# Tuning a minibinder against a helical face of FliJ

The surface at the centre of this story was a strip of helix near the N-terminus of the flagellar protein FliJ from Rhodobacterales, together with a helical stretch from much later in the chain that lay alongside it. Small and branched nonpolar side chains shared this surface with lysines and arginines. The binder was a helical miniprotein of 66 residues.

Target sequence: MPLSRKTKALEPIAEATSMAFETELMQLRRIAARERQLRLSLEALEKRAADRFLDQVDELSGSDLTFADGQDRAWRDWISTRRSNLQAELALVLADKSERMGQLTRALGRRDIAARLHGASLSVDRRAALARELAGLQDLAVLLKGRARQDRLN

Starting binder: MTKKELLNILIDFFLEILDDEDRRKVLRFVRESGGSLSKFFVKLVKDDKIFKKYVKFLNDKFDNED

Structure prediction before any mutation:
């Protein structure tokens, strides 16, 4: 089926909007994966903090508390700093995720517009091709009927 | 569609439709695309104002040629 010039001109737009959508989807997937990694890291950090606390309870039953307090303070400071850093990065990732979701919604809208225009133009092309085919068949039917009548008279 | 025919359509769009601000944007898209029509169209469709103008231009151009 021959495509009209309009349909051919709309093809690069339909392709470009589809490509832009796929790019935004891939970027959102990467950000979501990073979010998942950070949440797992925070969970693991809290588990280590809980395990360390239980170990310290056991140590207090037979240990010098003055020496243990110094080591415990340094470890608590490390945990607090690590948690704060992970939480700060997670906040940045969540903000980026929110922006990427907005970009994806806009890219989907553009793809939908381009696909509808291209599809409508293609539908017009299909209808025109069908109309030409039916006109040709009608002409052939008239010619065949005329020959059949002529053959009977001869 | 040939690249030459598509470029002629883009030149017509650039000259007939775009104001000076939009022309500067499109020239930037050309430079950033490094000669790739695919990359150029991806940049064009991401700009909602220019995208809408281009779609309208195509509709008007080919409806008037029928």
């Amino acid at each position: 089926m021959p495509l009209s010039r309009k349909t051919k001109a709309l093809e690069p737009i339909a392709e470009a909007t589809s490509m832009a959508f796929e790019t935004e989807l891939m970027q959102l997937r990467r950000i979501a994966a990073r979010e998942r990694q950070l949440r797992l890291s925070l969970e693991a950090l809290e588990k280590r903090a809980a395990d360390r606390f239980l170990d310290q309870v056991d140590e207090l039953s037979g240990s010098d508390l003055t020496f243990a307090d110094g080591q415990d303070r340094a470890w608590r400071d490390w945990i607090s700093t690590r948690r704060s850093n992970l939480q700060a990065e997670l906040a940045l990732v969540l903000a980026d995720k929110s922006e990427r979701m907005g970009q994806l919604t806009r890219a989907l809208g553009r793809r939908d517009i381009a696909a509808r225009l291209h599809g409508a133009s293609l539908s017009v092309d299909r209808r025109a091709a069908l109309a030409r085919e039916l006109a040709g068949l009608q002409d052939l039917a008239v010619l065949l009927k005329g020959r059949a009548r002529q053959d009977r008279l001869n | 569609m040939t690249k030459k025919e598509l470029l002629n359509i883009l030149i017509d769009f650039f000259l007939e439709i775009l104001d000076d601000e939009d022309r500067r944007k499109v020239l930037r898209f050309v430079r950033e695309s490094g000669g790739s029509l695919s990359k150029f169209f991806v940049k064009l469709v991401k700009d909602d104002k220019i995208f809408k103008k281009y779609v309208k231009f195509l509709n008007d151009k080919f409806d008037n040629e029928d």

All structures and binding outcomes here were estimated by computation, and none was measured. A script chose the substitutions, and each candidate was built from and compared with the parent sequence, meaning the best design up to that point. The starting binder had no reliably predicted position on the target.

## 1. V42A

V42A on the binder left predicted binding roughly flat against the parent sequence. The substitution trimmed a branched side chain in helix 3 to a methyl group. Neither version settled convincingly on FliJ, so there were no contacts to compare, and Val42 stayed.

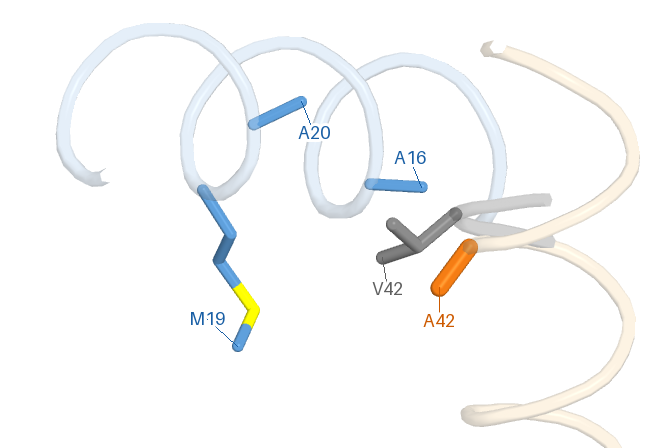
V42A near target Ala16, Met19 and Ala20, with the old side chain in gray, the new one in orange and target residues in blue. Only one of the repeated predictions is pictured each time, with dashes for its possible hydrogen bonds; the discussion ignores those that don't recur across predictions.

## 2. E65Q

With E65Q, binding was expected to stay about level with the parent sequence. Glutamine kept the length of the binder's Glu65, at the end of helix 4, while removing its negative charge. The docking remained uncertain, and the substitution was not adopted.

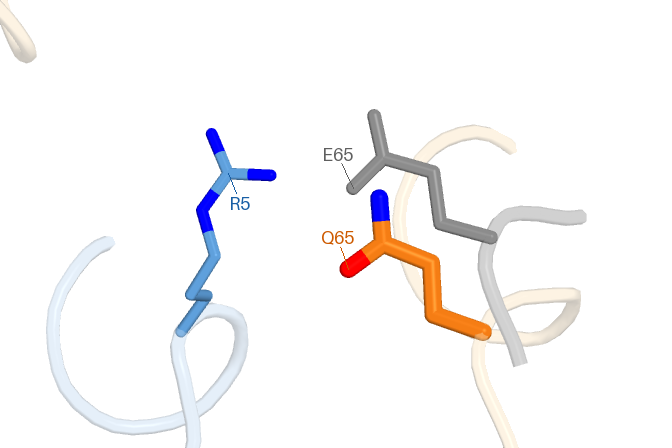
E65Q shown with target Arg5.

## 3. F41K

F41K, in the binder's helix 3, weakened predicted binding. An aromatic ring gave way to a flexible, positively charged chain. Losing nonpolar bulk may have been the cost, but neither design had a dependable pose in which to check that. Phe41 was retained.

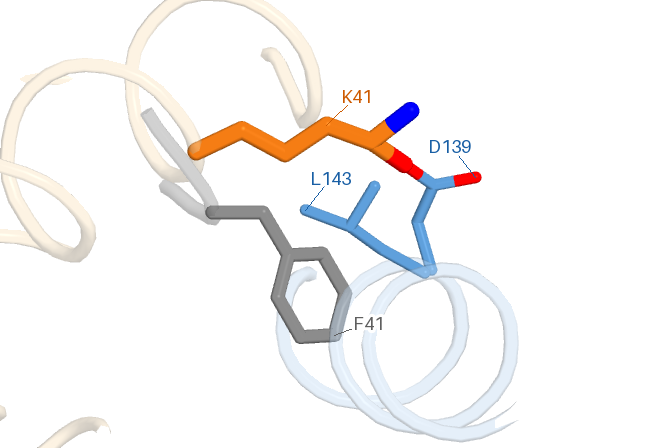
F41K with target Asp139 and Leu143, the old binder laid onto the new pose.

## 4. F41I

The binder bearing F41I was predicted to engage FliJ less tightly than the parent sequence did. Its placement was again unresolved. Since isoleucine is hydrophobic and also fell short, position 41 seemed to need the size or flat shape of the ring, which stayed in place.

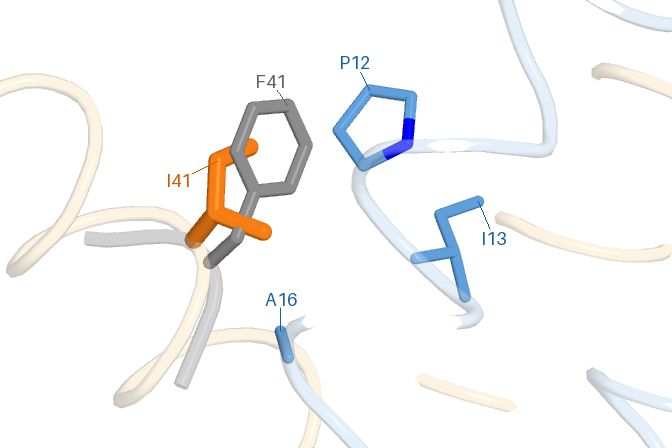
F41I beside target Pro12, Ile13 and Ala16.

## 5. F51I

F51I lowered computed binding relative to the parent sequence and was dropped. This was the same exchange of a ring for a smaller, branched side chain, now in the binder's helix 4. Without a trustworthy pose, it was unclear whether the loss arose at the interface or within the binder's own fold.

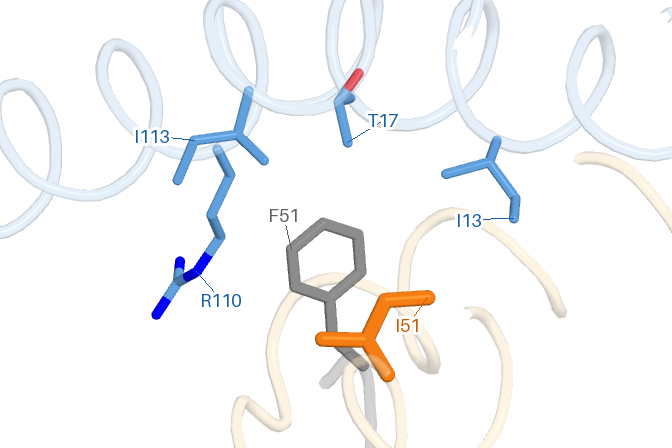
F51I among target Ile13, Thr17, Arg110 and Ile113.

## 6. L6H

Once L6H was introduced, binding was expected to increase over the parent sequence. For the first time the binder took up a well-defined position, with the new histidine in helix 1 resting against the target's Pro12.

Histidine offers a flat ring that can lie against proline while keeping polar edges available to water. That may have suited this spot better than leucine, although the contact alone hardly explained why the whole complex settled. L6H was carried forward.

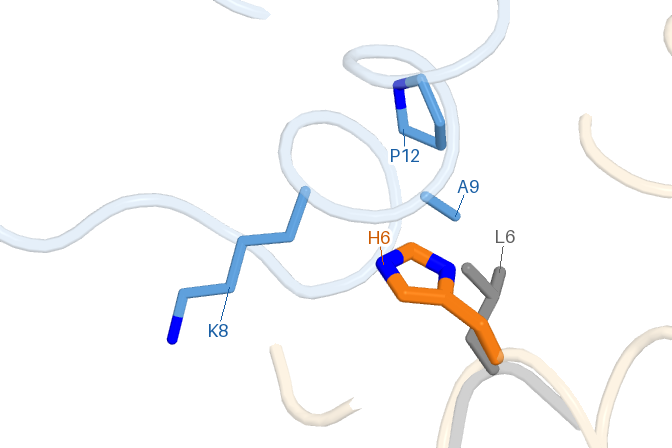
L6H next to target Lys8, Ala9 and Pro12.

## 7. V55D/F62Y

V55D/F62Y, both in helix 4, sharply weakened predicted binding. In the parent sequence, the binder's Val55 had leaned on target Leu117, and its Phe62 had lain against target Arg5, Lys6 and Ala9. The candidate lost that defined pose and was discarded.

Aspartate put a charge where a nonpolar contact had been, while tyrosine added only a hydroxyl to the ring. The aspartate looked the likelier cause, but this pair could not separate the two.

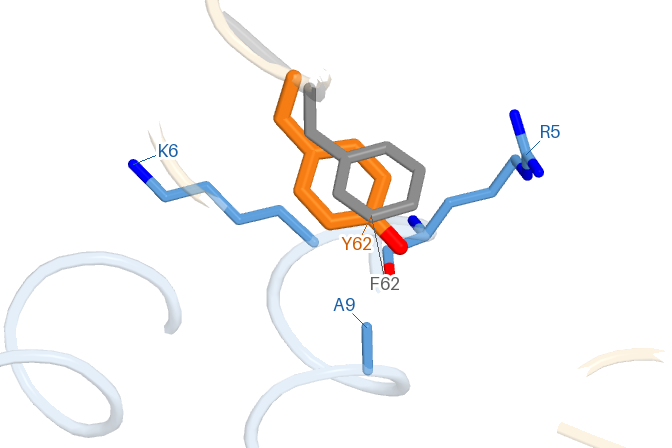
F62Y with target Arg5, Lys6 and Ala9, the variant laid onto the earlier design's pose.

## 8. M1D

The binder carrying M1D was predicted to hold FliJ about as tightly as the parent sequence. Its N-terminal Met1 had touched target Arg5, Lys8 and Ala9, whereas aspartate made no lasting contact. Elsewhere, binder Glu5 gained a salt bridge to target Arg5, and binder Leu58 lost touch with target Leu10. The gains and losses may have roughly cancelled, and Met1 stayed.

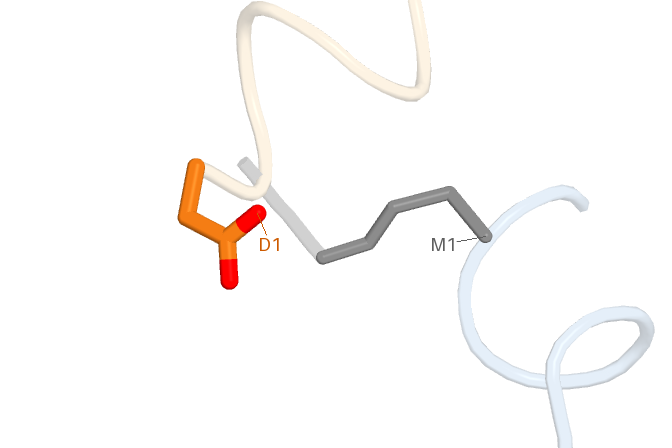
M1D, with the old binder laid onto the new pose and no target residue close enough to be drawn.

## 9. V42L/N59M

V42L/N59M raised predicted binding above that of the parent sequence. In helix 3, binder Val42 had contacted target Ala16 and Met19, and the longer leucine reached Ala20 as well. In helix 4, binder Asn59 had formed a hydrogen bond to target Lys6. Methionine exchanged that bond for nonpolar contact with Lys6, Leu10 and Leu117, spanning both target segments.

Other contacts slipped away: binder Phe51 with target Ile113, Val55 with Leu117, and Leu58 with Leu10. The added hydrophobic reach plausibly outweighed these losses, though neither substitution could be credited alone. Both entered the parent sequence.

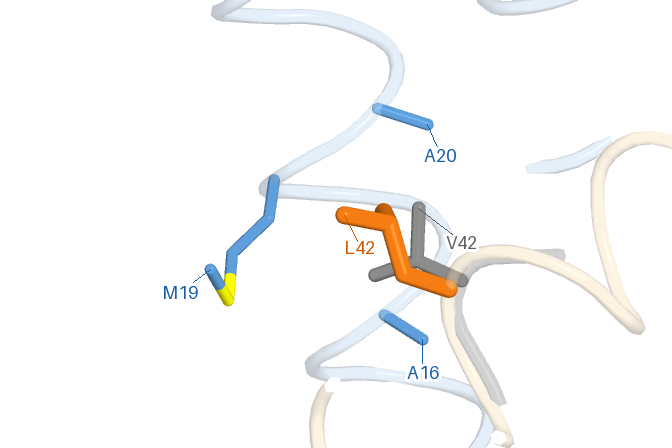
V42L alongside target Ala16, Met19 and Ala20.

## 10. M1I/V45L

With M1I/V45L, binding was expected to fall far below that of the parent sequence. Binder Val45, in helix 3, had nestled among target Ile13, Ala16 and Thr17, with a backbone hydrogen bond to Arg110. Met1 had lain against target Arg5, Lys8 and Ala9. After the change, the binder could no longer be placed reliably.

Position 1 had already tolerated aspartate, so suspicion fell on leucine crowding a snug site at 45. That remained an inference, and neither substitution was kept.

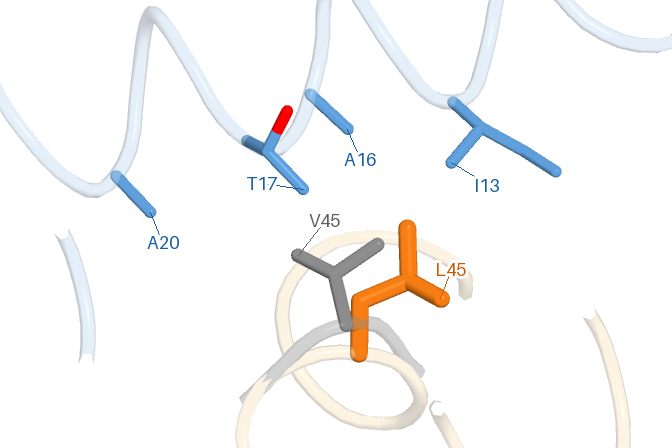
V45L facing target Ile13, Ala16, Thr17 and Ala20.

## 11. E65D

E65D, at the end of helix 4, left predicted binding essentially as it was. The binder's Glu65 had formed a salt bridge with target Arg5. The shorter aspartate still touched that arginine without making the bridge, and binder Leu42 lost contact with target Ala20. This peripheral ion pair apparently contributed little, and the parent sequence was unchanged.

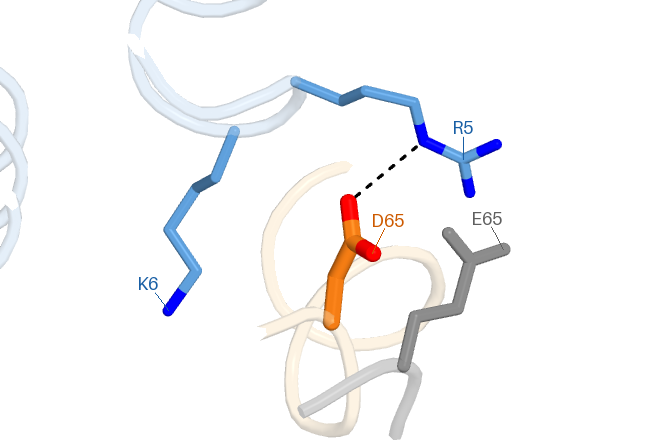
E65D near target Arg5 and Lys6.

## 12. L42A/F62Y

The binder bearing L42A/F62Y was modelled to engage FliJ about as tightly as the parent sequence. Leu42 had covered target Ala16, Met19 and Ala20, while alanine only grazed Ala16. Tyr62 kept the phenylalanine's contacts with target Arg5, Lys6 and Ala9, and binder Asp48 gained packing against target Arg110.

Neither substitution was adopted, but the pair was informative. Position 42 could shrink with little net cost in this setting, and tyrosine could fit at 62, which pointed further toward V55D as the trouble in candidate 7.

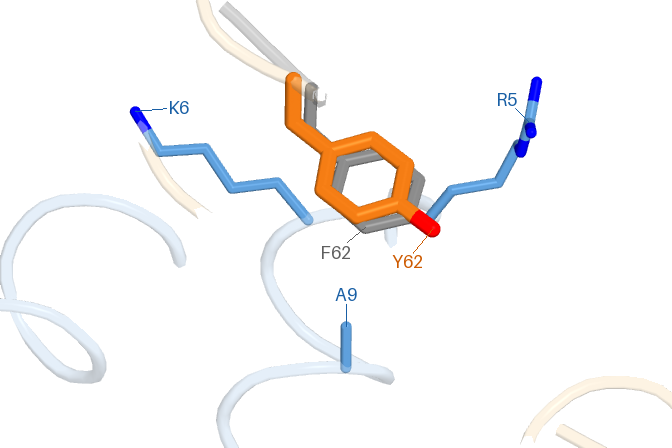
F62Y against target Arg5, Lys6 and Ala9.

## 13. L42I/V45S

L42I/V45S sent predicted binding steeply down from the parent sequence and was rejected. With no stable pose, the binder's helix 3 lost its defined contacts, those of Leu42 with target Ala16, Met19 and Ala20 and those of Val45 with target Ile13, Ala16, Thr17 and Arg110.

Position 42 had accommodated valine, leucine and alanine, making serine at 45 the stronger suspect. Its small, polar side chain would cover the nonpolar patch poorly, although a contribution from isoleucine could not be excluded.

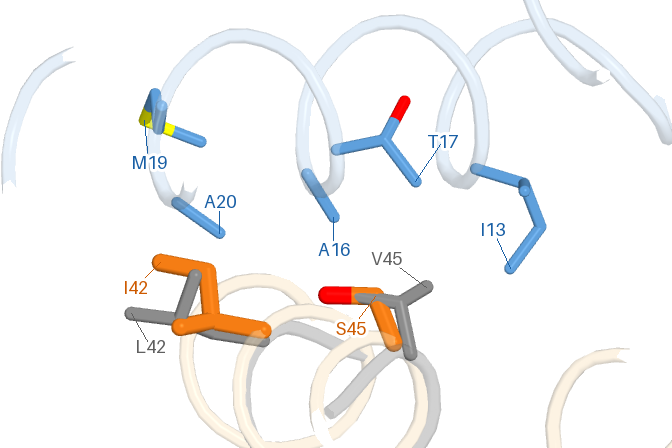
V45S and L42I with target Ile13, Ala16, Thr17, Met19 and Ala20.

## 14. V45F/V55M

Once V45F/V55M was made, binding was expected to drop far below that of the parent sequence, and the pose again became uncertain. Binder Val55 had only brushed target Ile13 and Leu117, whereas Val45 had been seated firmly against Ile13, Ala16 and Thr17.

A phenyl ring may simply have been too large for that seat. Larger and smaller replacements for Val45 had now all accompanied heavy predicted losses, suggesting a close fit, though each had come with a second substitution. Both valines stayed.

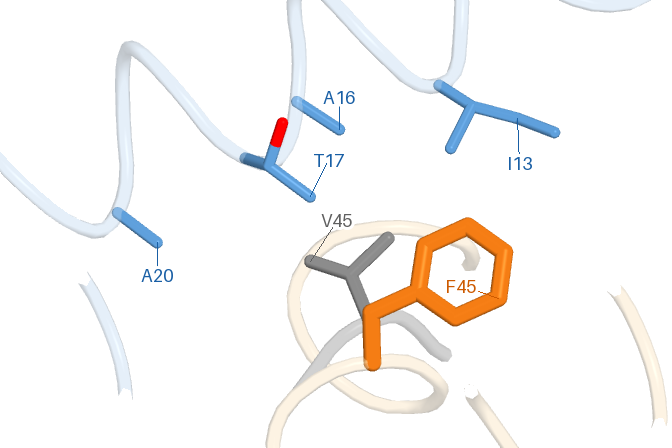
V45F beside target Ile13, Ala16, Thr17 and Ala20.

## 15. D48E/D66N

D48E/D66N strengthened predicted binding and became the new parent sequence. The binder's Asp48, in helix 4, had already formed a salt bridge with target Arg110. Glutamate preserved the bridge and also packed against the arginine, probably helped by its extra methylene group.

The binder's C-terminal residue 66 made no consistent target contact as either aspartate or asparagine. The contacts therefore pointed to Glu48, but removing a charge at the tail could also have mattered.

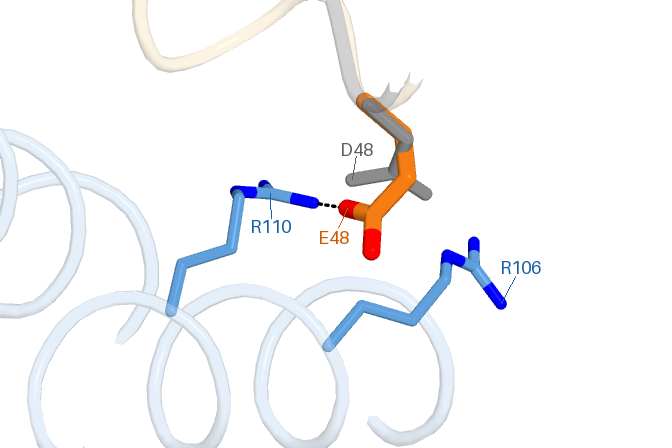
D48E with target Arg106 and Arg110.

## 16. H6L/M59Q

The binder bearing H6L/M59Q was predicted to engage FliJ far less tightly than the parent sequence. His6 had rested on target Pro12, which the restored leucine scarcely reached. Met59 had contacted target Lys6 and Leu117, and the more polar glutamine kept only Leu117. Binder Phe51 regained contact with target Ile113, evidently too little to compensate.

The result agreed with the benefit of histidine seen on its own in candidate 6, but the share owed to glutamine was unknown. His6 and Met59 were retained.

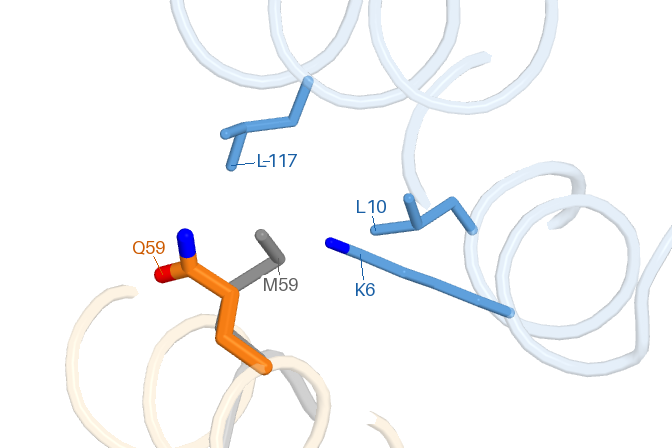
M59Q among target Lys6, Leu10 and Leu117.

## 17. L15K/K46Q

L15K/K46Q moved predicted binding up from the parent sequence, and both substitutions were kept. Binder position 15, in helix 1, had no sustained contact with FliJ before or after. In helix 3, Gln46 touched target Ala20 just as Lys46 had.

The contacts did not explain the gain. Removing a positive charge near an arginine-bearing surface might have helped, as might a more polar residue away from the interface, but neither idea was tested alone.

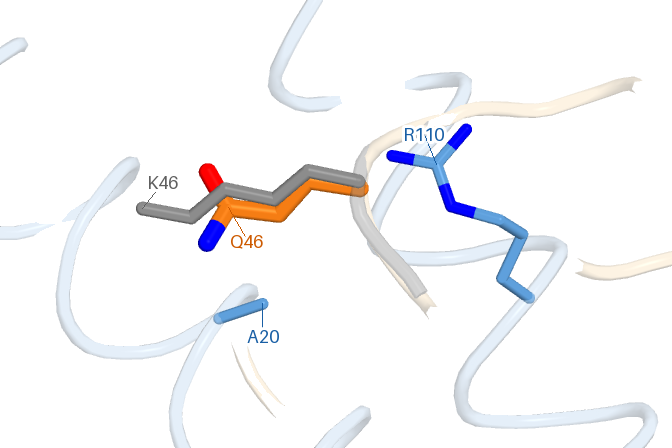
K46Q near target Ala20 and Arg110.

## The final design and what FliJ favored

Candidate 17 was the best design overall, carrying L6H/L15K/V42L/K46Q/D48E/N59M/D66N. Its predicted binding was far better than that of the starting binder, and its interface was modelled with confidence.

Final binder: MTKKEHLNILIDFFKEILDDEDRRKVLRFVRESGGSLSKFFLKLVQDEKIFKKYVKFLMDKFDNEN

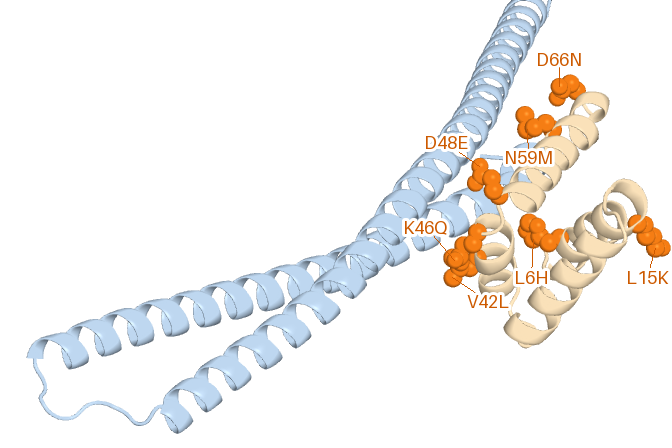
The whole final complex, with the target in pale blue, the binder in pale orange and side chains that differ from the start as orange spheres.

The predictions favored a largely nonpolar interface carried by the binder's helices 3 and 4. At its centre, compact Val45 sat against target Ile13, Ala16 and Thr17, with its backbone hydrogen-bonded to Arg110. Aromatic rings surrounded it: binder Phe41 on target Pro12 and Ile13, Phe51 on Ile13, Thr17 and Arg110, and the unvaried Tyr54 on Ile13. In helix 1, histidine was preferred to leucine at position 6, opposite target Pro12.

Further along helix 4, the favored designs had a long hydrophobic Met59 reaching target Lys6, Leu10 and Leu117, Leu58 against Ala9, and an aromatic residue at 62 over Arg5, Lys6 and Ala9. They also had an acid at binder position 48 paired with target Arg110, glutamate in the best of them. Binder positions 1, 42 and 65 were more forgiving.

The predictions argued against replacing the binder's rings at 41 and 51, seen in single substitutions before the pose had settled, and against returning to leucine at 6. On the less direct evidence of paired substitutions, they also disfavored placing a negative charge at 55, trading Met59 for glutamine, and making Val45 either bulkier or smaller and polar.